# Antibody mutations at the surface of an Alba-like protein

The target is the DNA/RNA-binding protein Alba-like domain-containing protein from Mesangiospermae.

Target sequence: MEGITEGVNKMSVSETQKKNRIQVSNTKKSLFFYVNLSKRYMQQYNEVELSALGMAISTVVTIAEILKNNGFAVEKKIRTLTVDMRDDPGARPIPKAKIEIVLGKTEKFDELMAAEAEQNGDNEEQQN

Starting antibody Fv: VH: QVQLVQSGAEVKKPGASVKVSCKGSGYTFTEYSLHWVRQAPGQRLEWIGEIDPDYDFSYYNQKFKGRVTLTVDISASTAYMELSSLRSEDTAVYYCARLLLFTPNTDDKEVWGQGTLVTVSS VL: DVVMTQSPLSLPVTPGEPASISCRSSQSLYNGLGFNALNWYLQKPGQSPQLLIYGASNRASGVPDRFSGSGSGTDFTLKISRVEAEDVGVYYCMQQVTTPLTFGQGTKVEIK

The predicted pose of the binder on its target:
């Protein structure tokens, strides 16, 4: 019997503590939103962390593959795990699959970002 | 029932700015991004940009090159599109939309606002 | 930008007969998720666009089964098996493979 109380103790780390972390949903935002936000986080922080639960896992993998195939990113770390999710306090946890992917800038990242800005005629300041 | 309700028609002079509102109801506003699309008379639809309230992040069609700003007011469940330095070719119906993403097994529906006519005339 | 080209641009139809609309893209719409990122819309007179088909071949919720989409890569087709009077309007294809999202010129379907 696993130690259920260990999974719910106050020693849990906050889900929002890192500035370069993106939690991907499977239907609610476009892939382009996630791709562009990832580029901005890599530009600002050198790395981006992508995470997804359950059915959104295929979406996060697709985002990572788009960035890698277009030459912007190299994969630094891939981690899979099972997390317990609760609907209500005191409810029995339901296990869900989770993936975490860390992507870093390629050697050509800055060159590719500059080329995109020139092609689009946009060399403006950062967006949010 | 998910709805997007836009502000009323506007008449503007060249060089002015316009701010169109889009109020969402029937869903959790911060869970979905919104898109803005326009249609000049007799012309095809043209995508303007996407805004996500949760990440406070927006991304634009480069054609509008610094003239468009998308914002949200989460407490009012309302998105705004502001277009500055208006020209006569900006005369169009402006739509906000919660576009259906390409994942085919969702019950979510694509929802469009009713459109806002912006007329730019000297 | 991905150029979307529709044909025909005007399509007068007889009620009860089939209709077919073609959409061609300047680059492949096959994406990394394993499907073609092409949508079809109908804009009825005085109304907002409504989604008919997503992912080239999937009917949106509430869309009658007389509408079907097919094609892959750069060539796509919307078919209406039996045109009804309520089907009049302008049909657009749209790509979601890259930004900016782009639409075709439209095909005006009207009863002759």
């Amino acid at each position: 019997m696993e130690g259920i109380t260990e999974g719910v103790n106050k020693m849990s780390v906050s889900e929002t503590q890192k500035k370069n972390r993106i939690q991907v949903s499977n239907t609610k935002k476009s892939l382009f939103f996630y791709v562009n936000l990832s580029k901005r986080y890599m530009q600002q922080y050198n790395e981006v962390e992508l995470s997804a639960l359950g059915m959104a896992i295929s979406t996060v993998v697709t985002i990572a593959e788009i960035l890698k195939n277009n030459g912007f990113a190299v994969e630094k770390k891939i981690r899979t795990l099972t997390v317990d999710m609760r609907d209500d306090p005191g409810a029995r946890p339901i296990p869900k699959a989770k993936i975490e992917i860390v992507l870093g800038k390629t050697e050509k990242f800055d060159e590719l970002m500059a080329a995109e800005a020139e092609q689009n005629g946009d060399n403006e300041e950062q967006q949010n | 029932q998910v709805q997007l309700v836009q502000s009323g028609a506007e008449v503007k002079k060249p060089g002015a700015s316009v701010k169109v509102s889009c109020k969402g109801s029937g869903y959790t506003f911060t869970e979905y991004s919104l898109h803005w699309v326009r249609q000049a008379p007799g012309q095809r639809l043209e995508w303007i940009g996407e805004i996500d309230p949760d990440y406070d992040f927006s991304y634009y069609n480069q054609k509008f090159k610094g003239r468009v700003t998308l914002t949200v007011d989460i407490s009012a469940s309302t998105a705004y599109m502001e277009l500055s330095s208006l020209r006569s070719e900006d005369t169009a119906v402006y739509y906000c939309a919660r576009l259906l993403l390409f994942t085919p097994n969702t019950d979510d529906k694509e929802v469009w606002g009713q459109g806002t006519l912006v007329t730019v005339s000297s | 930008d991905v150029v979307m080209t529709q044909s025909p641009l005007s399509l007068p139809v007889t009620p009860g007969e089939p209709a077919s609309i073609s959409c061609r893209s300047s680059q492949s719409l096959y994406n990394g998720l394993g499907f073609n990122a092409l949508n079809w819309y109908l804009q009825k007179p005085g109304q907002s666009p409504q989604l008919l088909i997503y992912g080239a071949s999937n009917r949106a919720s509430g869309v009658p089964d007389r509408f079907s989409g097919s094609g892959s890569g750069t060539d796509f087709t919307l078919k209406i098996s039996r045109v009804e009077a309520e089907d009049v309007g302008v049909y657009y294809c749209m790509q979601q493979v890259t930004t900016p999202l782009t639409f075709g010129q439209g095909t005006k379907v009207e009863i002759k």

All structures, and whether each change helps or harms binding, are computed predictions rather than measurements.

## CDR-H3 and neighbouring loops

What happens when H:p.Phe102Val in CDR-H3 is paired with L:p.Leu101Tyr in CDR-L3? (H: and L: mark the sequentially numbered heavy and light chains; unprefixed residues are the target's.)

Predicted binding is essentially unchanged. The smaller valine loses phenylalanine's packing against Leu31, while the tyrosine gains a hydrogen bond to Ser30, possibly in compensation. The starting design remains the reference, meaning the best design so far.

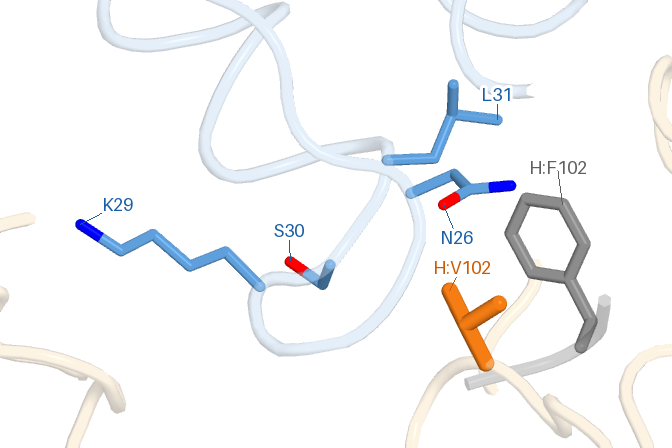
H:p.Phe102Val near Asn26, Lys29, Ser30 and Leu31, with the old side chain gray, the new one orange and target residues blue. These views use one predicted model apiece and draw its polar contacts as dashes; the text goes by what most predictions agree on, which may be fewer bonds.

How does H:p.Thr106Ser in CDR-H3 fare?

It ranks worse and is dropped. Threonine only grazes Thr27, and the serine candidate cannot be placed reliably. So faint a contact does not explain the cost of removing a methyl group.

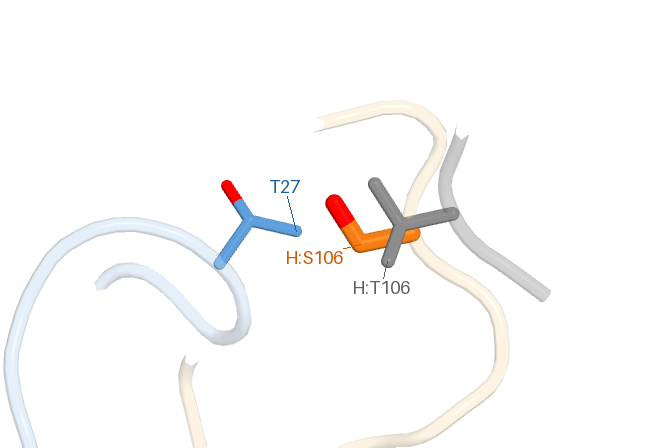
H:p.Thr106Ser beside target Thr27.

What follows from H:p.Asp52Asn with H:p.Asp56Leu in CDR-H2?

Predicted binding is greatly reduced, so the reference stands. H:Asp52 lies against Lys29 and Phe33, forming a salt bridge with the lysine, while H:Asp56 contacts Asn128. The candidate's pose is uncertain. Neutralising the partner of Lys29 is a plausible cause, though neither mutation is tested alone.

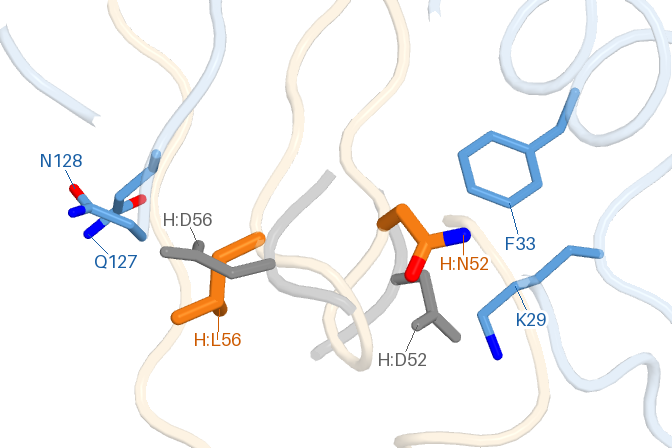
H:p.Asp52Asn and H:p.Asp56Leu with target Lys29, Phe33, Gln127 and Asn128.

What does H:p.Leu101Pro do in CDR-H3?

It underperforms in silico and is discarded. Leucine rests against Lys29 and Ser30; with proline, no dependable binding geometry emerges. Proline's shorter reach and constrained backbone may both disturb that fit.

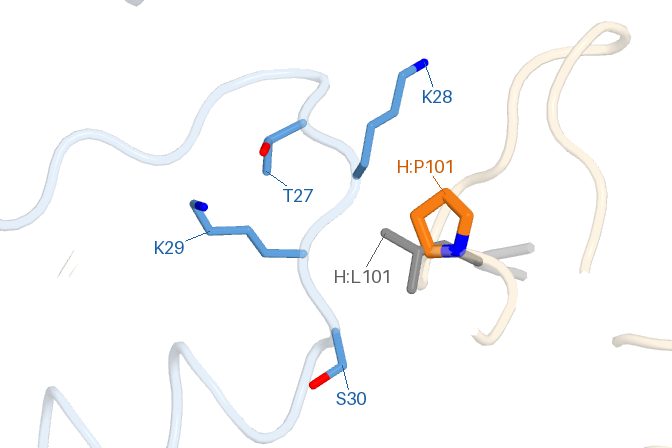
H:p.Leu101Pro beside target Thr27, Lys28, Lys29 and Ser30.

## CDR-L3 and the heavy-chain loops

How do H:p.Thr103Asn in CDR-H3 and L:p.Thr99Tyr in CDR-L3 perform together?

They come out ahead in the prediction, and both enter the reference. H:Asn103 trades threonine's hydrogen bond to the Asn26 backbone for packing against Asn26 and Thr27. Where L:Thr99 only brushes Phe32, tyrosine lies against Phe32, Phe33 and Asn36. A broad ring probably suits this aromatic helix face, although the gain belongs to the pair.

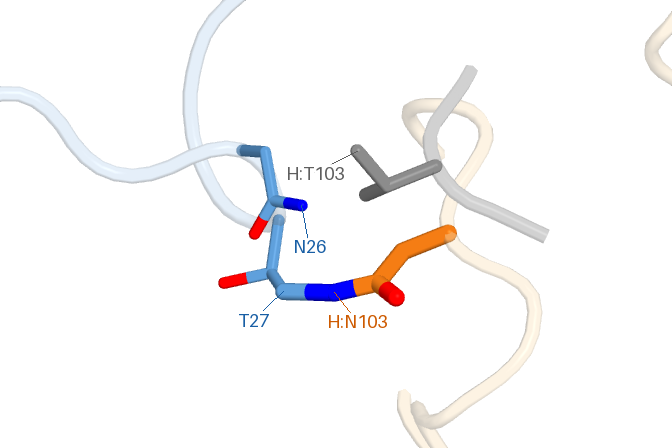
H:p.Thr103Asn near target Asn26 and Thr27, with the old binder overlaid on the new pose.

What is the effect of H:p.Leu100Arg in CDR-H3?

It is predicted to be tolerated, ranking about level, and is not adopted. Neither side chain keeps a steady contact with the target, which may be why the added charge matters little.

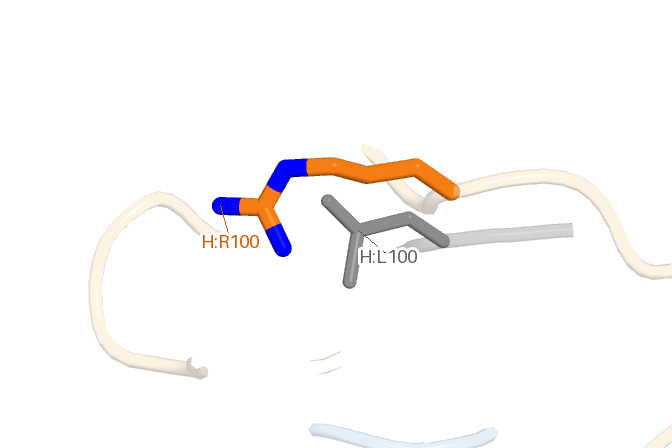
H:p.Leu100Arg, with no target residue near enough to draw.

Where does H:p.Ser33Asp in CDR-H1 rank?

It ranks far worse, and serine stays. Serine sits at the edge of contact with Lys28, Lys29 and Phe33, whereas the candidate has no trustworthy pose. Nearby lysines might seem to invite an acid, but there may be too little room or water here for a carboxylate.

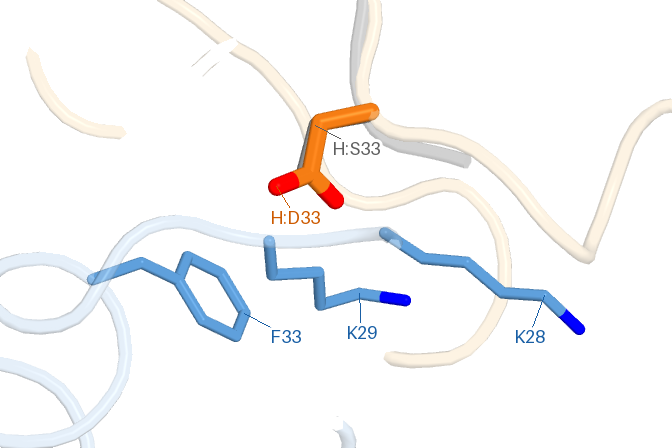
H:p.Ser33Asp overlaid on the earlier pose, with target Lys28, Lys29 and Phe33.

How does CDR-L3 respond to L:p.Thr98Gln with L:p.Tyr99Met?

The candidate comes out behind in the prediction and is set aside. Glutamine loosens threonine's contact with Phe32, and methionine keeps Phe32 but loses Phe33 and Asn36. The pose shifts, bringing H:Phe102 against Leu31. Thinner coverage of the helix probably outweighs that gain.

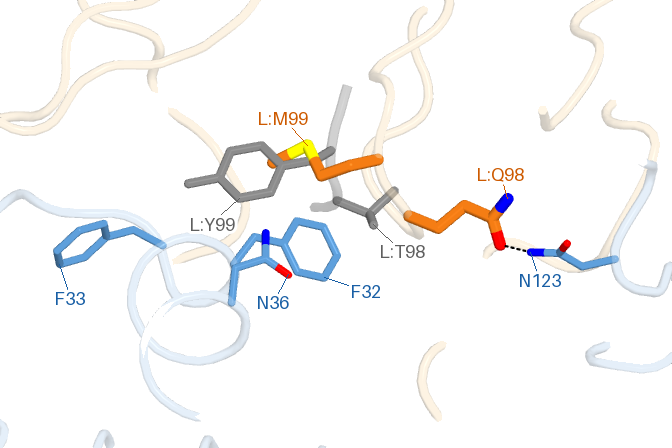
L:p.Tyr99Met and L:p.Thr98Gln with target Phe32, Phe33, Asn36 and Asn123.

What comes of H:p.Ser33Gly in CDR-H1 with H:p.Tyr55Lys in CDR-H2?

The pair is predicted to be severely damaging and is not kept. H:Tyr55 nestles against Ile22, Lys29, Phe33 and Leu37 and hydrogen-bonds to the Gln23 backbone; the candidate cannot be positioned with confidence. Lysine may fit poorly on a largely nonpolar patch beside Lys29, while glycine may loosen CDR-H1.

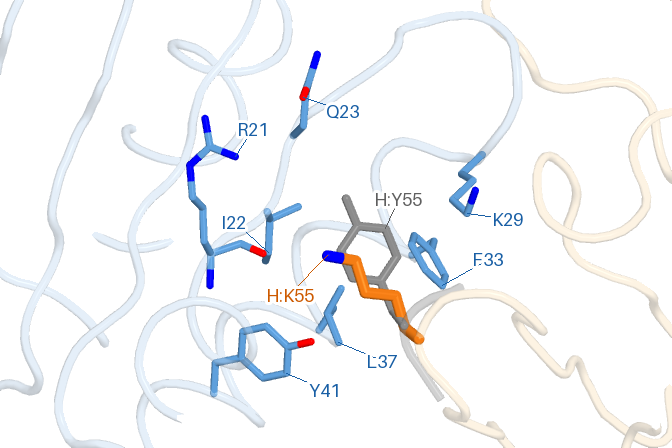
H:p.Tyr55Lys overlaid on the earlier pose, near target Ile22, Gln23, Lys29, Phe33 and Leu37.

And what of H:p.Tyr55Leu with H:p.Leu101His?

This candidate underperforms heavily in silico, leaving the reference in place. Its binding geometry is unresolved. Leucine is hydrophobic but lacks tyrosine's ring and hydroxyl, and histidine replaces a side chain packed against Lys28, Lys29 and Ser30. Either mutation could be responsible.

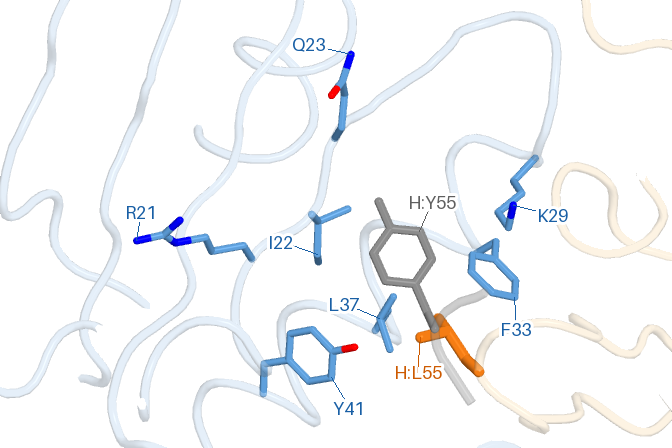
H:p.Tyr55Leu among target Ile22, Gln23, Lys29, Phe33 and Leu37.

## CDR-L1, CDR-H2 and CDR-H3

How does H:p.Asn105Ser in CDR-H3 combine with L:p.Gly32Pro in CDR-L1?

Predicted binding is improved, and both mutations are carried forward. The serine merely swaps a glancing contact with Met55 for one with Thr27. Glycine skims Leu31 and Thr62, whereas proline settles against Leu31. Its ring may add nonpolar surface and steady the loop, but its contribution is not isolated.

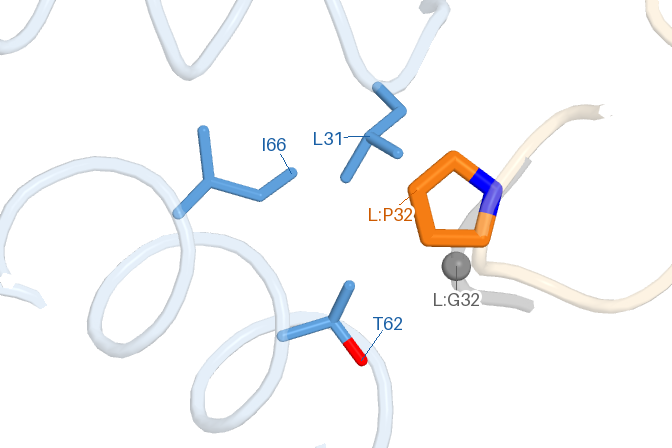
L:p.Gly32Pro with target Leu31, Thr62 and Ile66.

What does H:p.Asp54Glu do in CDR-H2?

It outperforms the reference in silico and replaces it. Aspartate has no lasting target contact, but glutamate forms a salt bridge with Lys29. The charge is the same, so the extra methylene probably supplies the necessary reach.

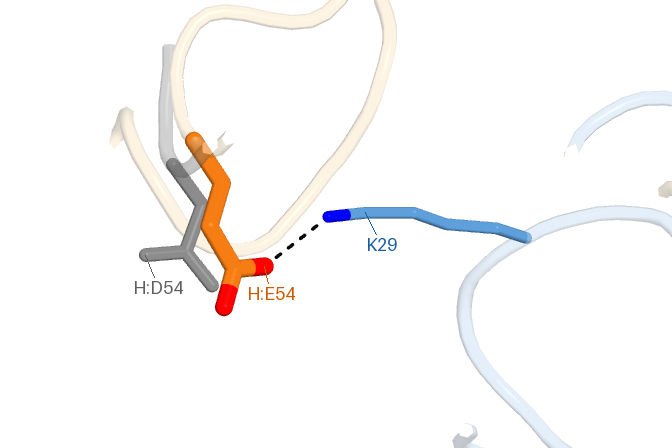
H:p.Asp54Glu beside target Lys29.

How do H:p.Tyr55Thr and H:p.Phe57Leu fare in the same loop?

They rank far worse, and both rings are retained. In the reference, H:Tyr55 covers Ile22, Phe33 and Leu37, while H:Phe57 covers Phe33, Asn36, Leu37 and Arg40. The candidate yields no reliable pose, suggesting that the smaller side chains together cannot fill this surface.

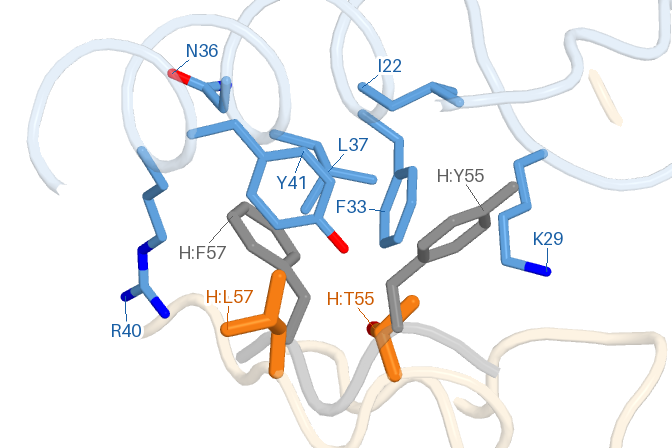
H:p.Tyr55Thr and H:p.Phe57Leu near target Ile22, Phe33, Asn36, Leu37 and Arg40.

What results from H:p.Asp56Asn with H:p.Phe57Tyr?

Predicted binding is reduced, so neither is kept. H:Asp56 has no stable contact in this reference, and asparagine only grazes Gln126 and Gln127. Tyrosine keeps phenylalanine's partners. Elsewhere, H:Tyr59 loses its packing against Asn36 and H:Glu31 gains packing against Lys28. The added hydroxyl may disturb its neighbours, but the contacts give no clear explanation.

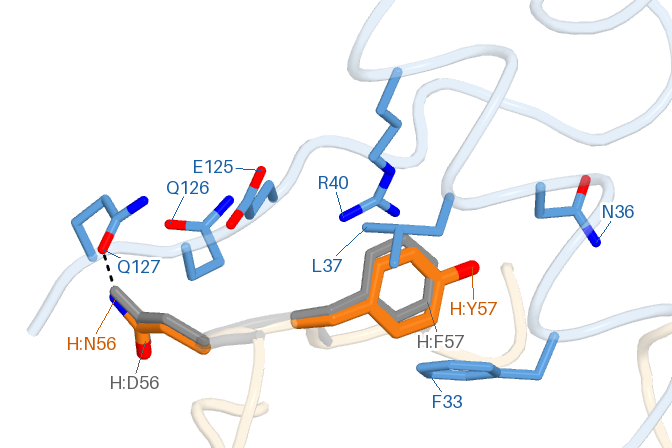
H:p.Phe57Tyr and H:p.Asp56Asn near target Phe33, Asn36, Leu37, Arg40, Gln126 and Gln127, with the old binder overlaid on the new pose.

Where does H:p.Phe57Asp alone leave the design?

It comes out far behind in the prediction and is rejected. Aspartate forms a salt bridge with Arg40 but gives up the ring's packing along the helix. H:Tyr59 gains contact with Phe33 and a hydrogen bond to the Leu37 backbone, and H:Glu31 packs against Lys28. These additions apparently cannot replace the nonpolar surface that phenylalanine buries.

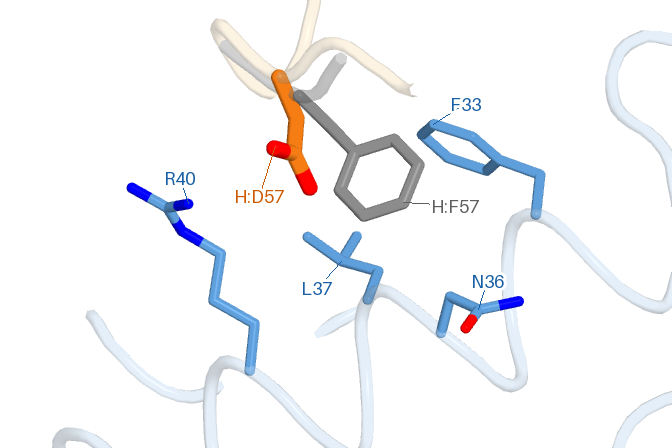
H:p.Phe57Asp with target Phe33, Asn36, Leu37 and Arg40.

What happens with H:p.Asn103Ser in CDR-H3 and L:p.Asn31Trp in CDR-L1?

The pair is predicted to be damaging, and the reference holds. Serine moves the light contacts of H:Asn103 from Asn26 and Thr27 to Lys29 and Ser30. Tryptophan turns a faint touch on Leu31 into packing against Leu31, Phe32, Val35 and Ile66.

However, the pose shifts. H:Thr30 and H:Glu54 gain contacts with Lys29, as does L:Asp1 with Gln119, but H:Glu31 loses its salt bridge to Lys28, H:Tyr59 its packing against Asn36 and L:Pro32 its packing against Leu31. Accommodating the bulky ring may cost more elsewhere than it earns locally, though serine could also contribute.

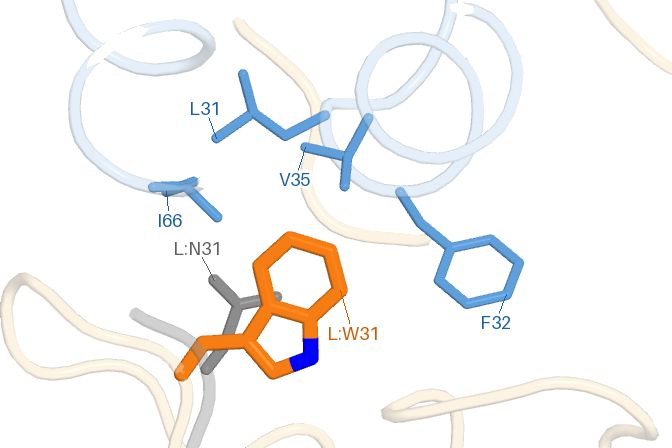
L:p.Asn31Trp near target Leu31, Phe32, Val35 and Ile66, with the old binder overlaid on the new pose.

How does H:p.Pro104Ser in CDR-H3 compare?

It ranks about the same, and proline stays. Neither residue engages the target consistently, and proline's rigidity seems dispensable here.

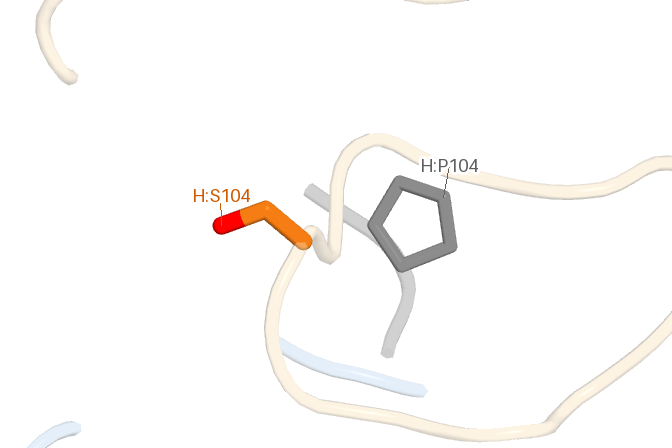
H:p.Pro104Ser, with the old binder overlaid on the new pose and no target residue near enough to draw.

## The whole interface

The best design carries H:p.Asp54Glu, H:p.Thr103Asn, H:p.Asn105Ser, L:p.Gly32Pro and L:p.Thr99Tyr. It ranks far better than the start, and its interface is predicted with confidence.

Final design: VH: QVQLVQSGAEVKKPGASVKVSCKGSGYTFTEYSLHWVRQAPGQRLEWIGEIDPEYDFSYYNQKFKGRVTLTVDISASTAYMELSSLRSEDTAVYYCARLLLFNPSTDDKEVWGQGTLVTVSS VL: DVVMTQSPLSLPVTPGEPASISCRSSQSLYNPLGFNALNWYLQKPGQSPQLLIYGASNRASGVPDRFSGSGSGTDFTLKISRVEAEDVGVYYCMQQVTYPLTFGQGTKVEIK

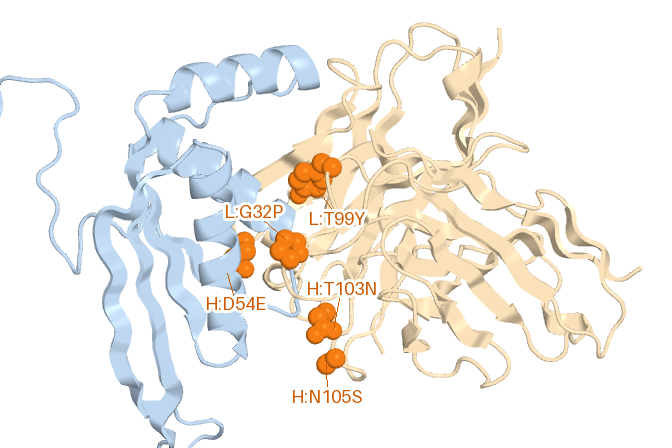
The final complex, with the target pale blue, the binder pale orange and side chains that differ from the start as orange spheres.

The predictions favor aromatic coverage of the target helix bearing Phe32, Phe33, Asn36 and Leu37, supplied by H:Tyr55, H:Phe57, H:Tyr59 and L:Tyr99. They also favor acids that reach the loop lysines: H:Asp52 and H:Glu54 for Lys29, and H:Glu31 for Lys28. Nonpolar side chains complete the modelled interface, with H:Leu101 against Ser30, and L:Pro32 and L:Leu33 against Leu31 and Thr62. Single mutations support H:Glu54, H:Phe57 and H:Leu101 directly; the other preferences rest on paired mutations or contacts alone.

The predictions argue against replacing the CDR-H2 rings of H:Tyr55 and H:Phe57, neutralising H:Asp52, putting aspartate at H:Ser33 or proline at H:Leu101, and trimming H:Thr106. They also caution against any new salt bridge or bulky side chain that comes at the expense of established packing.